Student: The target is a bacterial histidinol-phosphatase, with this sequence: MQTPVENDLLDFAKAIAAEAASLTLQWFQSHDLRVDIKSDTTEVTDADKAVEEYLRTAIGKEFPHDTIIGEESENFSGESQRKWIIDPIDGTASFARGVPLYSSLLAMFDDSGPAIGIIHLPALNEFIAAGRGRGVSCSQLENSVSSVTKVSDSCISSSSFDTPWWPENSLLKIAASGAKTRTWGDGYGYFLVATGRIEAMVDPSLYTYDIAPMLTIIPECGGVISTWDGKSELVDKVGWVASNGLIHNDLLALLNN

The starting minibinder is: GEAEREALRARLRNEATKKFVAGVKIVFALRASGDPGDLQEAEELKELLFDEHAARLKRIDAI

Structure prediction before any mutation:
Amino acid sequence: MQTPVENDLLDFAKAIAAEAASLTLQWFQSHDLRVDIKSDTTEVTDADKAVEEYLRTAIGKEFPHDTIIGEESENFSGESQRKWIIDPIDGTASFARGVPLYSSLLAMFDDSGPAIGIIHLPALNEFIAAGRGRGVSCSQLENSVSSVTKVSDSCISSSSFDTPWWPENSLLKIAASGAKTRTWGDGYGYFLVATGRIEAMVDPSLYTYDIAPMLTIIPECGGVISTWDGKSELVDKVGWVASNGLIHNDLLALLNN
Amino acid sequence: GEAEREALRARLRNEATKKFVAGVKIVFALRASGDPGDLQEAEELKELLFDEHAARLKRIDAI
């Protein structure tokens, strides 16, 4: 039996995530935007840094003993059991190109596991925020997964089907399944699963900060989320599936052929 | 009415965010210089900037 996250904590997380996400709009589609390449060849911008700095400062002032893990700055290890995971801008390539499908992600884990998950899509003015045992608040009226029962009737999205991380046999099985495929990717794809607009989001390799909020969001919307081998451990560079649950095991079977 | 006050709050929040971001850009420029004195100045400016932004948002919310 899992303890619901405290309402005040969820309200705090929702407020800081909304403010942090709104900062991105000052850079989005502006001539001031600078894109840096990190040592591992990923992209970063000043907007990423500003969002992460805002969240770290806000969390650190309210909960000085909580652990904070982020993409842009060194992690802070605290003494409490609460761990905050920040992905300031998910879909930085979209952001850098002025494509409005980027998201800002915040998660919190406690000693009972995933507790808070938040996706903001500032350029679309969309969001979903979930607390363990608290359901969701969402910009969409529909905030539960779809009821489609067959992969062949499904819409399946991914951040990319061209990445070298996709096993060829997995792609061939998806192509042969009859499912429609799209590349409504990154946090937006998971938002679409959560709101019932597609049946699954599949990524072959993600960092923990890319997926962490979905571990609360997807179950609170009635869906299922796991790694490709059916686990839920946060490990970098593993594949994930979020789905309506009804197609989940069939989809895992296709991916692992 | 309330609709007019909410429109005013939204406009003021946008202006507040512009000021905050302008300050954040200065903080990042100071950090990028690599000079220890500029690094200290960056952190001092950051603290002032965040306090002023929080106070501004609070005043806007009270409208």

All structures here are models, so every effect on binding is a prediction rather than a measurement. What happens with F28T in the binder?

Tutor: That design is predicted to bind far worse. F28, on the binder's first helix, rests against the target's D46, K49 and A50, and with threonine the complex cannot be modelled reliably. The small side chain probably cannot cover the surface that the ring does. The starting design remains the template, the best so far and the basis for the next substitution.

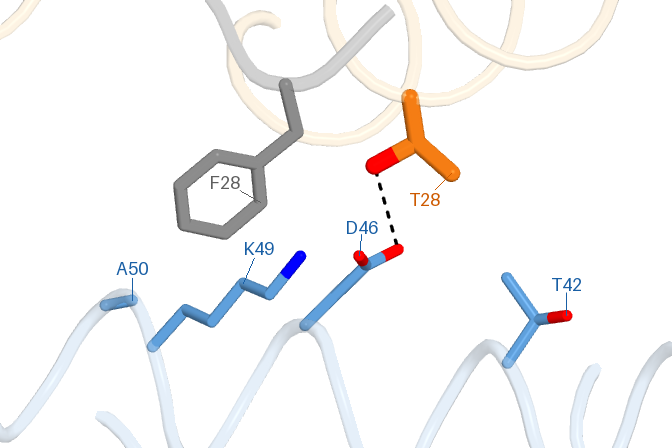
F28T beside target T42, D46, K49 and A50, with the old side chain gray, the new one orange and target residues blue. Throughout, dashed lines are the polar contacts of just the one model drawn; a bond that most other predictions lack is treated as absent in the text.

Student: What about L57T, on the second helix?

Tutor: The prediction is much worse binding, so L57 stays. The leucine lies against target E19, while the threonine design has no dependable placement. Threonine is shorter and branches next to the backbone, which helices tolerate poorly, so either lost reach or a less stable helix could be responsible.

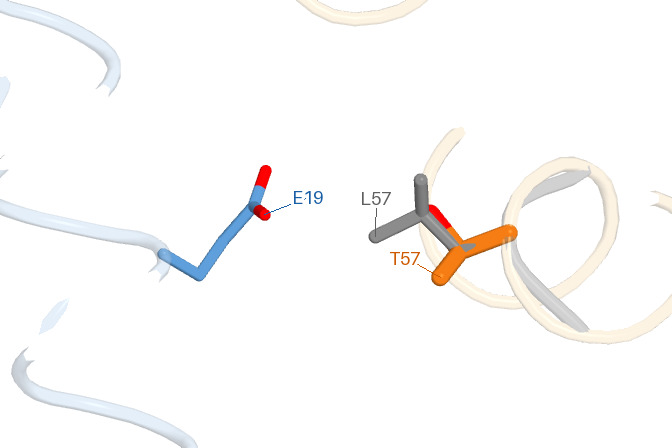
L57T near target E19, with the variant laid onto the template's pose.

Student: How does T17R fare?

Tutor: It is predicted to bind better, and it becomes the template. T17, on the first helix, touches target L23 and Q26. Arginine keeps those contacts, extends to S22 and forms a salt bridge with E19. It seems to suit this spot because its long stem can lie along the target's helix while its positive tip meets an acidic side chain.

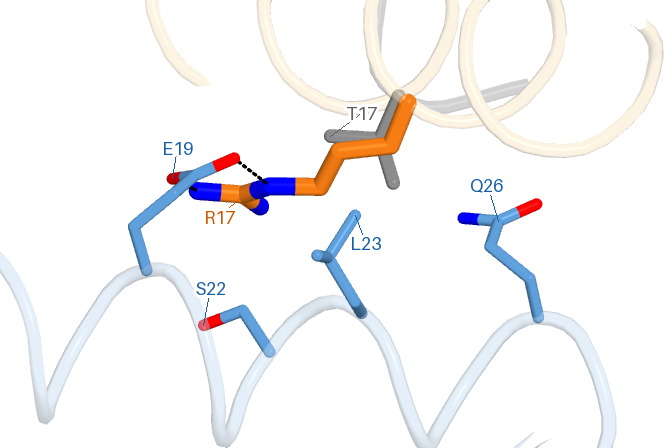
T17R with target E19, S22, L23 and Q26.

Student: And R31S on that new template?

Tutor: Predicted binding is far worse. R31, further along the first helix, makes a salt bridge with target E53, whereas serine makes no lasting contact with the target. It has neither the length nor the charge to replace arginine, which suggests that this ion pair matters a good deal. The template keeps R31.

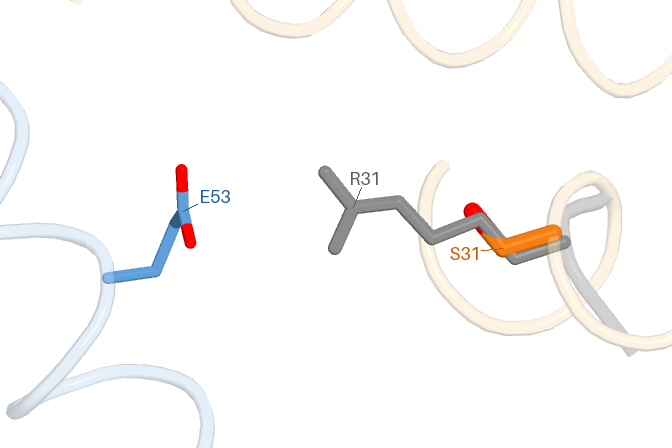
R31S near target E53.

Student: What does F50Q do?

Tutor: This design is expected to bind much worse and is set aside. F50, on the second helix, sits against target Y54 and T57. With glutamine, it is unclear where the binder would dock. A flexible, polar amide is probably a poor replacement for a broad ring lying beside a tyrosine.

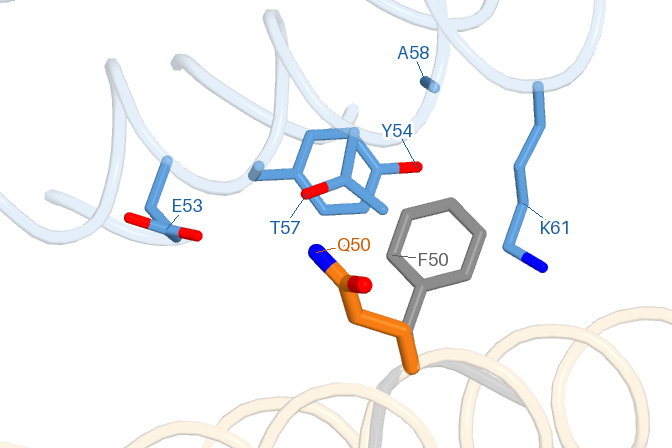
F50Q laid onto the template's pose, with target E53, Y54, T57, A58 and K61.

Student: Back at position 28, what about F28K?

Tutor: It is predicted to bind worse, though the drop is smaller than with threonine. Lysine still touches target D46 and adds a salt bridge to it, but gives up phenylalanine's contacts with K49 and A50. The charge pair apparently does not make up for the ring's wider coverage, so F28 stays.

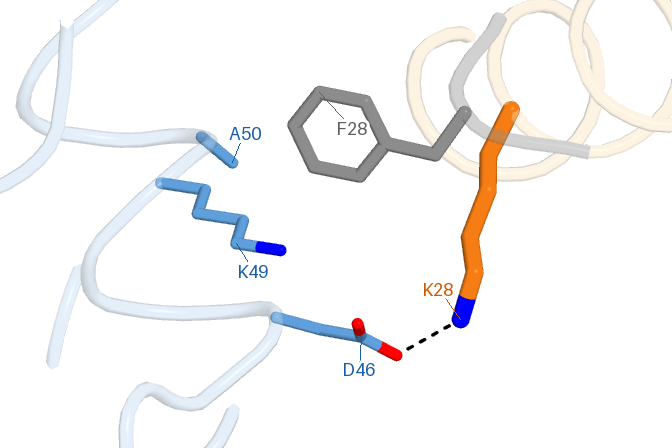
F28K with target D46, K49 and A50.

Student: How does R31W turn out?

Tutor: Far worse binding is predicted, and the template is unchanged. Tryptophan cannot form arginine's salt bridge with target E53, and the model finds no convincing arrangement for the complex. Since both a small and a bulky neutral residue fare badly here, the likely requirement is a positive charge that reaches E53.

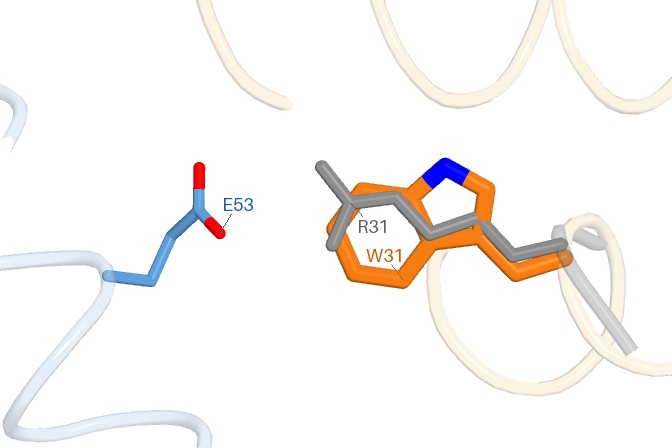
R31W near target E53, with the variant laid onto the template's pose.

Student: What is the effect of E47A?

Tutor: Predicted binding is about the same. E47, on the second helix, forms a salt bridge with target K61, and alanine has no consistent contact. That bridge therefore looks dispensable, perhaps because exposed ion pairs compete with water, or because the binder's D51 also pairs with K61 in the starting model. With nothing gained, the template keeps E47.

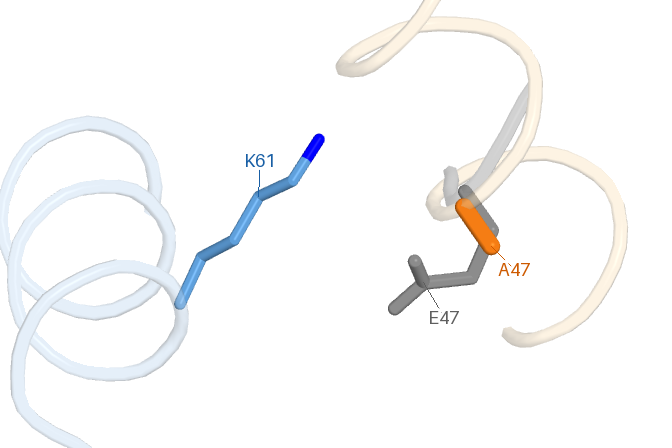
E47A near target K61.

Student: And its neighbour, with K46E?

Tutor: That one is predicted to bind worse, so it is not carried forward. The binder's K46 lies against target E53 and forms a salt bridge with it. Glutamate still touches E53, but now brings negative charge close to negative charge. Turning an attraction into a repulsion is the likely cost.

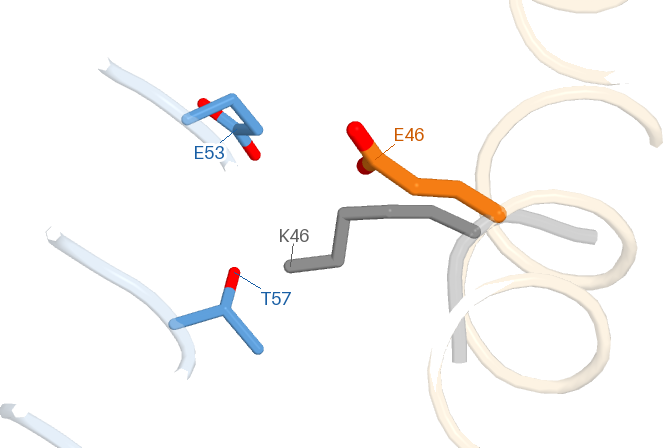
K46E with target E53 and T57.

Student: What comes of F50D?

Tutor: The design is predicted to bind far worse, and F50 stays. The ring that meets target Y54 and T57 is gone, and no trustworthy docking emerges. Aspartate is short and strongly attracts water, so it probably covers little of this patch and is costly to bury.

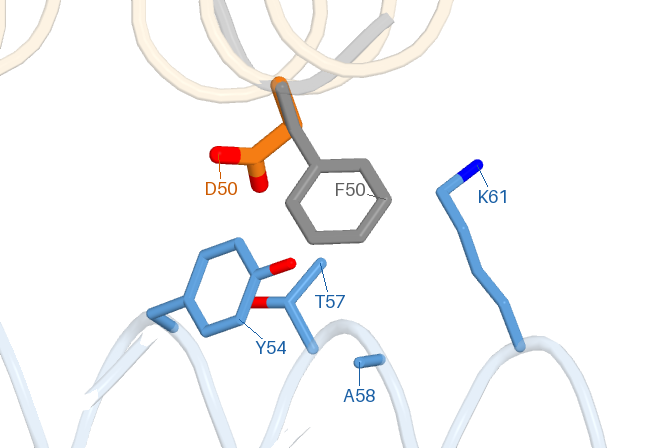
F50D laid onto the template's pose, with target Y54, T57, A58 and K61.

Student: What about K46W?

Tutor: It is predicted to bind far better, and this design, which also carries T17R, is the new template. Lysine's salt bridge with target E53 disappears, but tryptophan still lies against E53, reaches Y54 and makes a hydrogen bond to T57. A broad ring with its own hydrogen-bond donor seems to be worth more here than the charge. Elsewhere, the binder's R17 now also rests against target E19, and the binder's E43 comes close to the similarly charged E53.

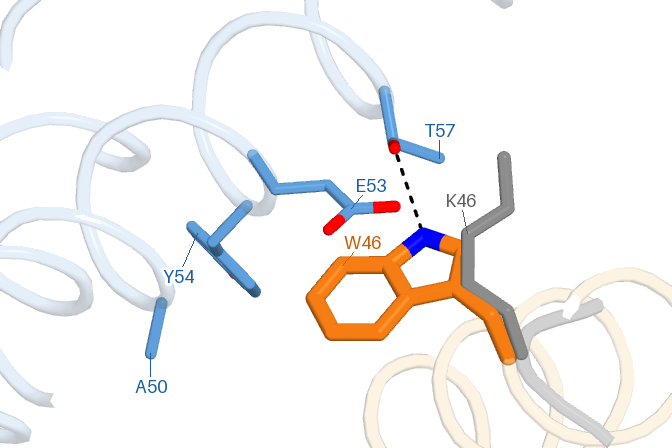
K46W with target A50, E53, Y54 and T57.

Student: How does L57K compare with that template?

Tutor: It is predicted to bind about as well, and L57 is retained. Lysine lies against target E19 much as leucine does, with no salt bridge appearing despite the opposite charges. Considered alongside threonine, this suggests that the position needs a fairly long, helix-friendly side chain, which need not be leucine.

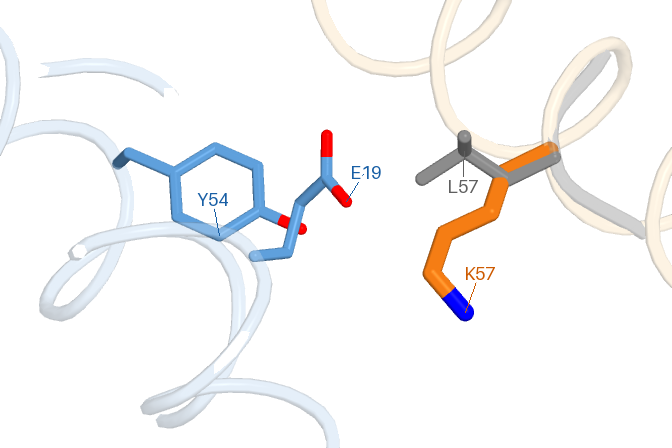
L57K with target E19 and Y54.

Student: What happens with N14Q?

Tutor: The prediction is essentially unchanged. N14, on the first helix, makes a hydrogen bond to target Q26, while the longer glutamine only grazes it. The binder's K25 also picks up a contact with target W27. The hydrogen bond may contribute little, or the new contact may offset its loss. The template keeps N14.

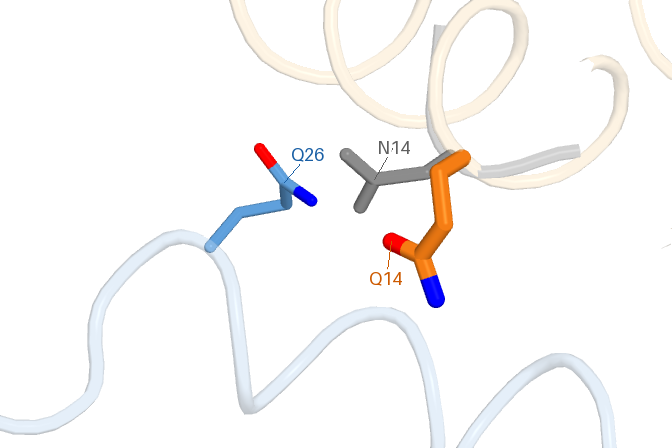
N14Q near target Q26.

Student: And F50Y?

Tutor: Binding is predicted to be much the same, so the template stays as it is. F50 now touches target Y54, T57, A58 and K61, and tyrosine meets the same residues. Unlike glutamine and aspartate, it preserves the aromatic ring, which appears to be the important feature. Its hydroxyl brings no evident benefit.

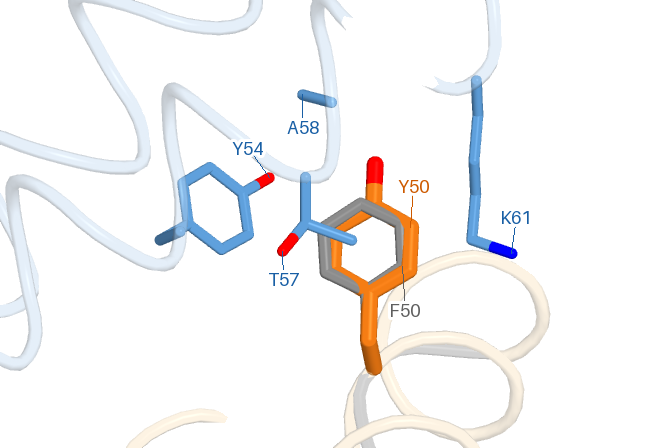
F50Y with target Y54, T57, A58 and K61.

Student: What does W46D do?

Tutor: It is predicted to bind worse, and W46 stays. Aspartate loses tryptophan's close fit against target E53 and Y54 and its hydrogen bond to T57, and it places a negative charge near E53. The binder's E47 also loses its bridge to target K61, while its K25 gains contact with target W27. Lost ring contacts and repulsion probably both contribute, the latter echoing glutamate at this position.

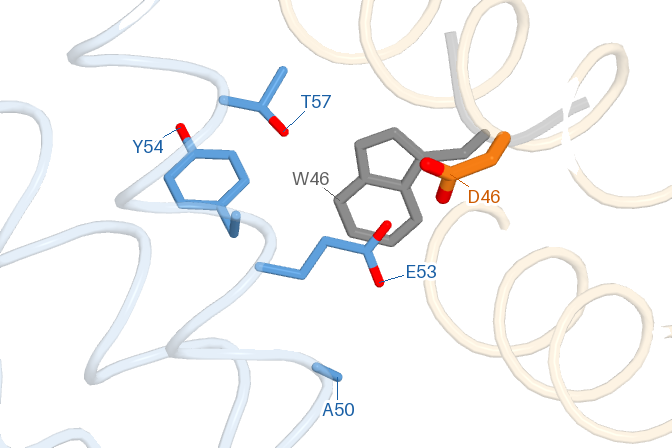
W46D with target A50, E53, Y54 and T57.

Student: How about E43D?

Tutor: No real change in binding is predicted. E43, on the second helix, sits near the negative charge of target E53, and the shorter aspartate makes no persistent contact. Drawing the charge back might seem helpful, but the result suggests that any repulsion is mild. E43 remains in the template.

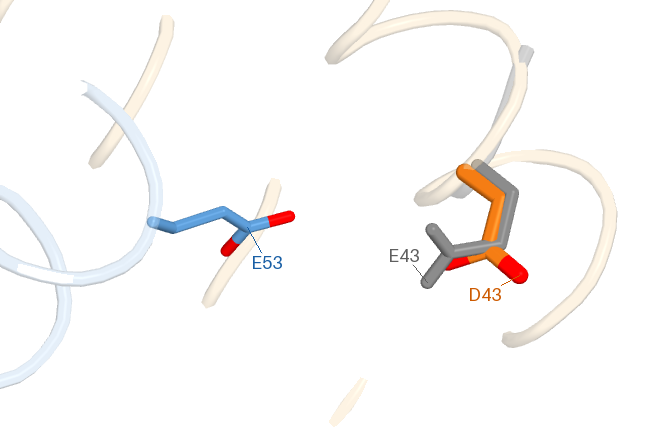
E43D near target E53.

Student: What is the outcome for F50R?

Tutor: Much worse binding is predicted, so F50 is kept. The ring's contacts with target Y54, T57, A58 and K61 give way to a complex too uncertain to interpret. Arginine is large, so size alone seems insufficient. Its charge may be unwelcome beside K61, but the common thread with glutamine and aspartate is the missing aromatic ring.

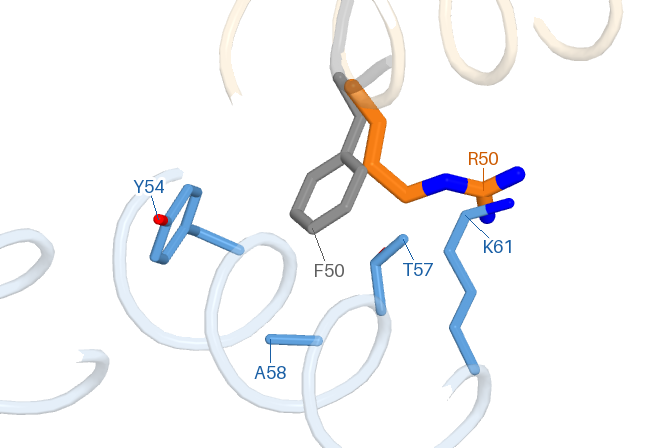
F50R laid onto the template's pose, with target Y54, T57, A58 and K61.

Student: And E43L?

Tutor: Predicted binding stays about level, and the substitution is not adopted. Leucine removes the negative charge near target E53 but makes no stable contact of its own, while the binder's V24 gains one with target W27. As with aspartate, position 43 seems to have little influence.

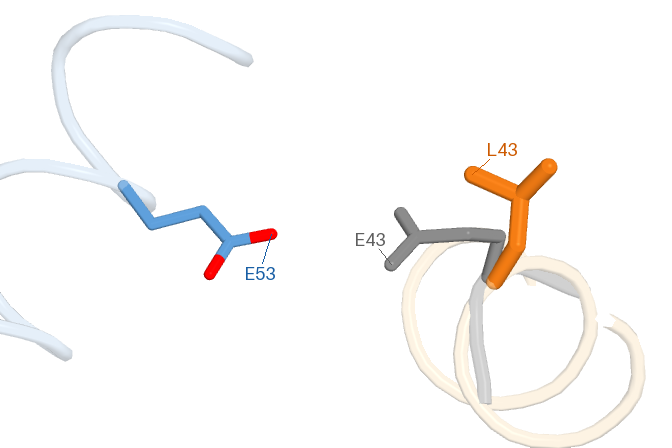
E43L near target E53.

Student: Which design is best overall?

Tutor: The one carrying T17R and K46W, which is predicted to bind far better than the start and has a confidently modelled interface. Its sequence is: GEAEREALRARLRNEARKKFVAGVKIVFALRASGDPGDLQEAEELWELLFDEHAARLKRIDAI

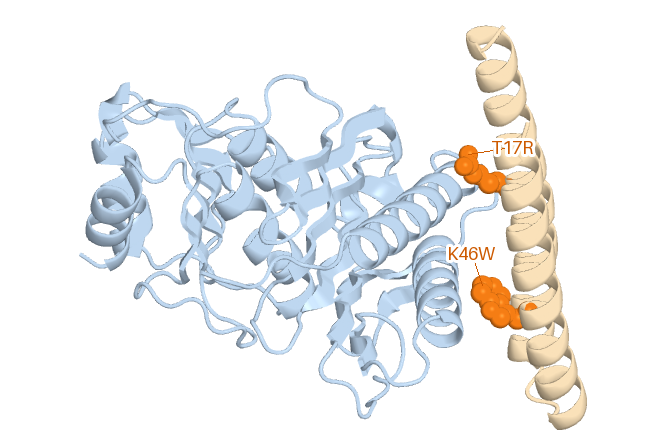
The final complex, with the target pale blue, the binder pale orange and the side chains that differ from the start as orange spheres.

Student: So what does this target want from a binder?

Tutor: The predictions favor aromatic rings at key binder positions: phenylalanine at 28 against target D46, K49 and A50, tryptophan at 46 across E53, Y54 and T57, and phenylalanine or tyrosine at 50 against Y54, T57, A58 and K61. They also favor arginine at 17 and 31, reaching the target's acidic E19 and E53, and a long, helix-friendly residue such as leucine or lysine at 57.

The binder's F20, V21, K25, D51 and H53 also meet the target, but no substitution tests their importance. Positions 14, 43 and 47 tolerate the changes tried, so a modelled polar contact is not necessarily an important one.

The predictions argue against acidic residues at binder position 46, removing the positive charge at 31, threonine at 57, and trading the rings at 28 or 50 for non-aromatic polar or charged side chains, even when a new salt bridge results.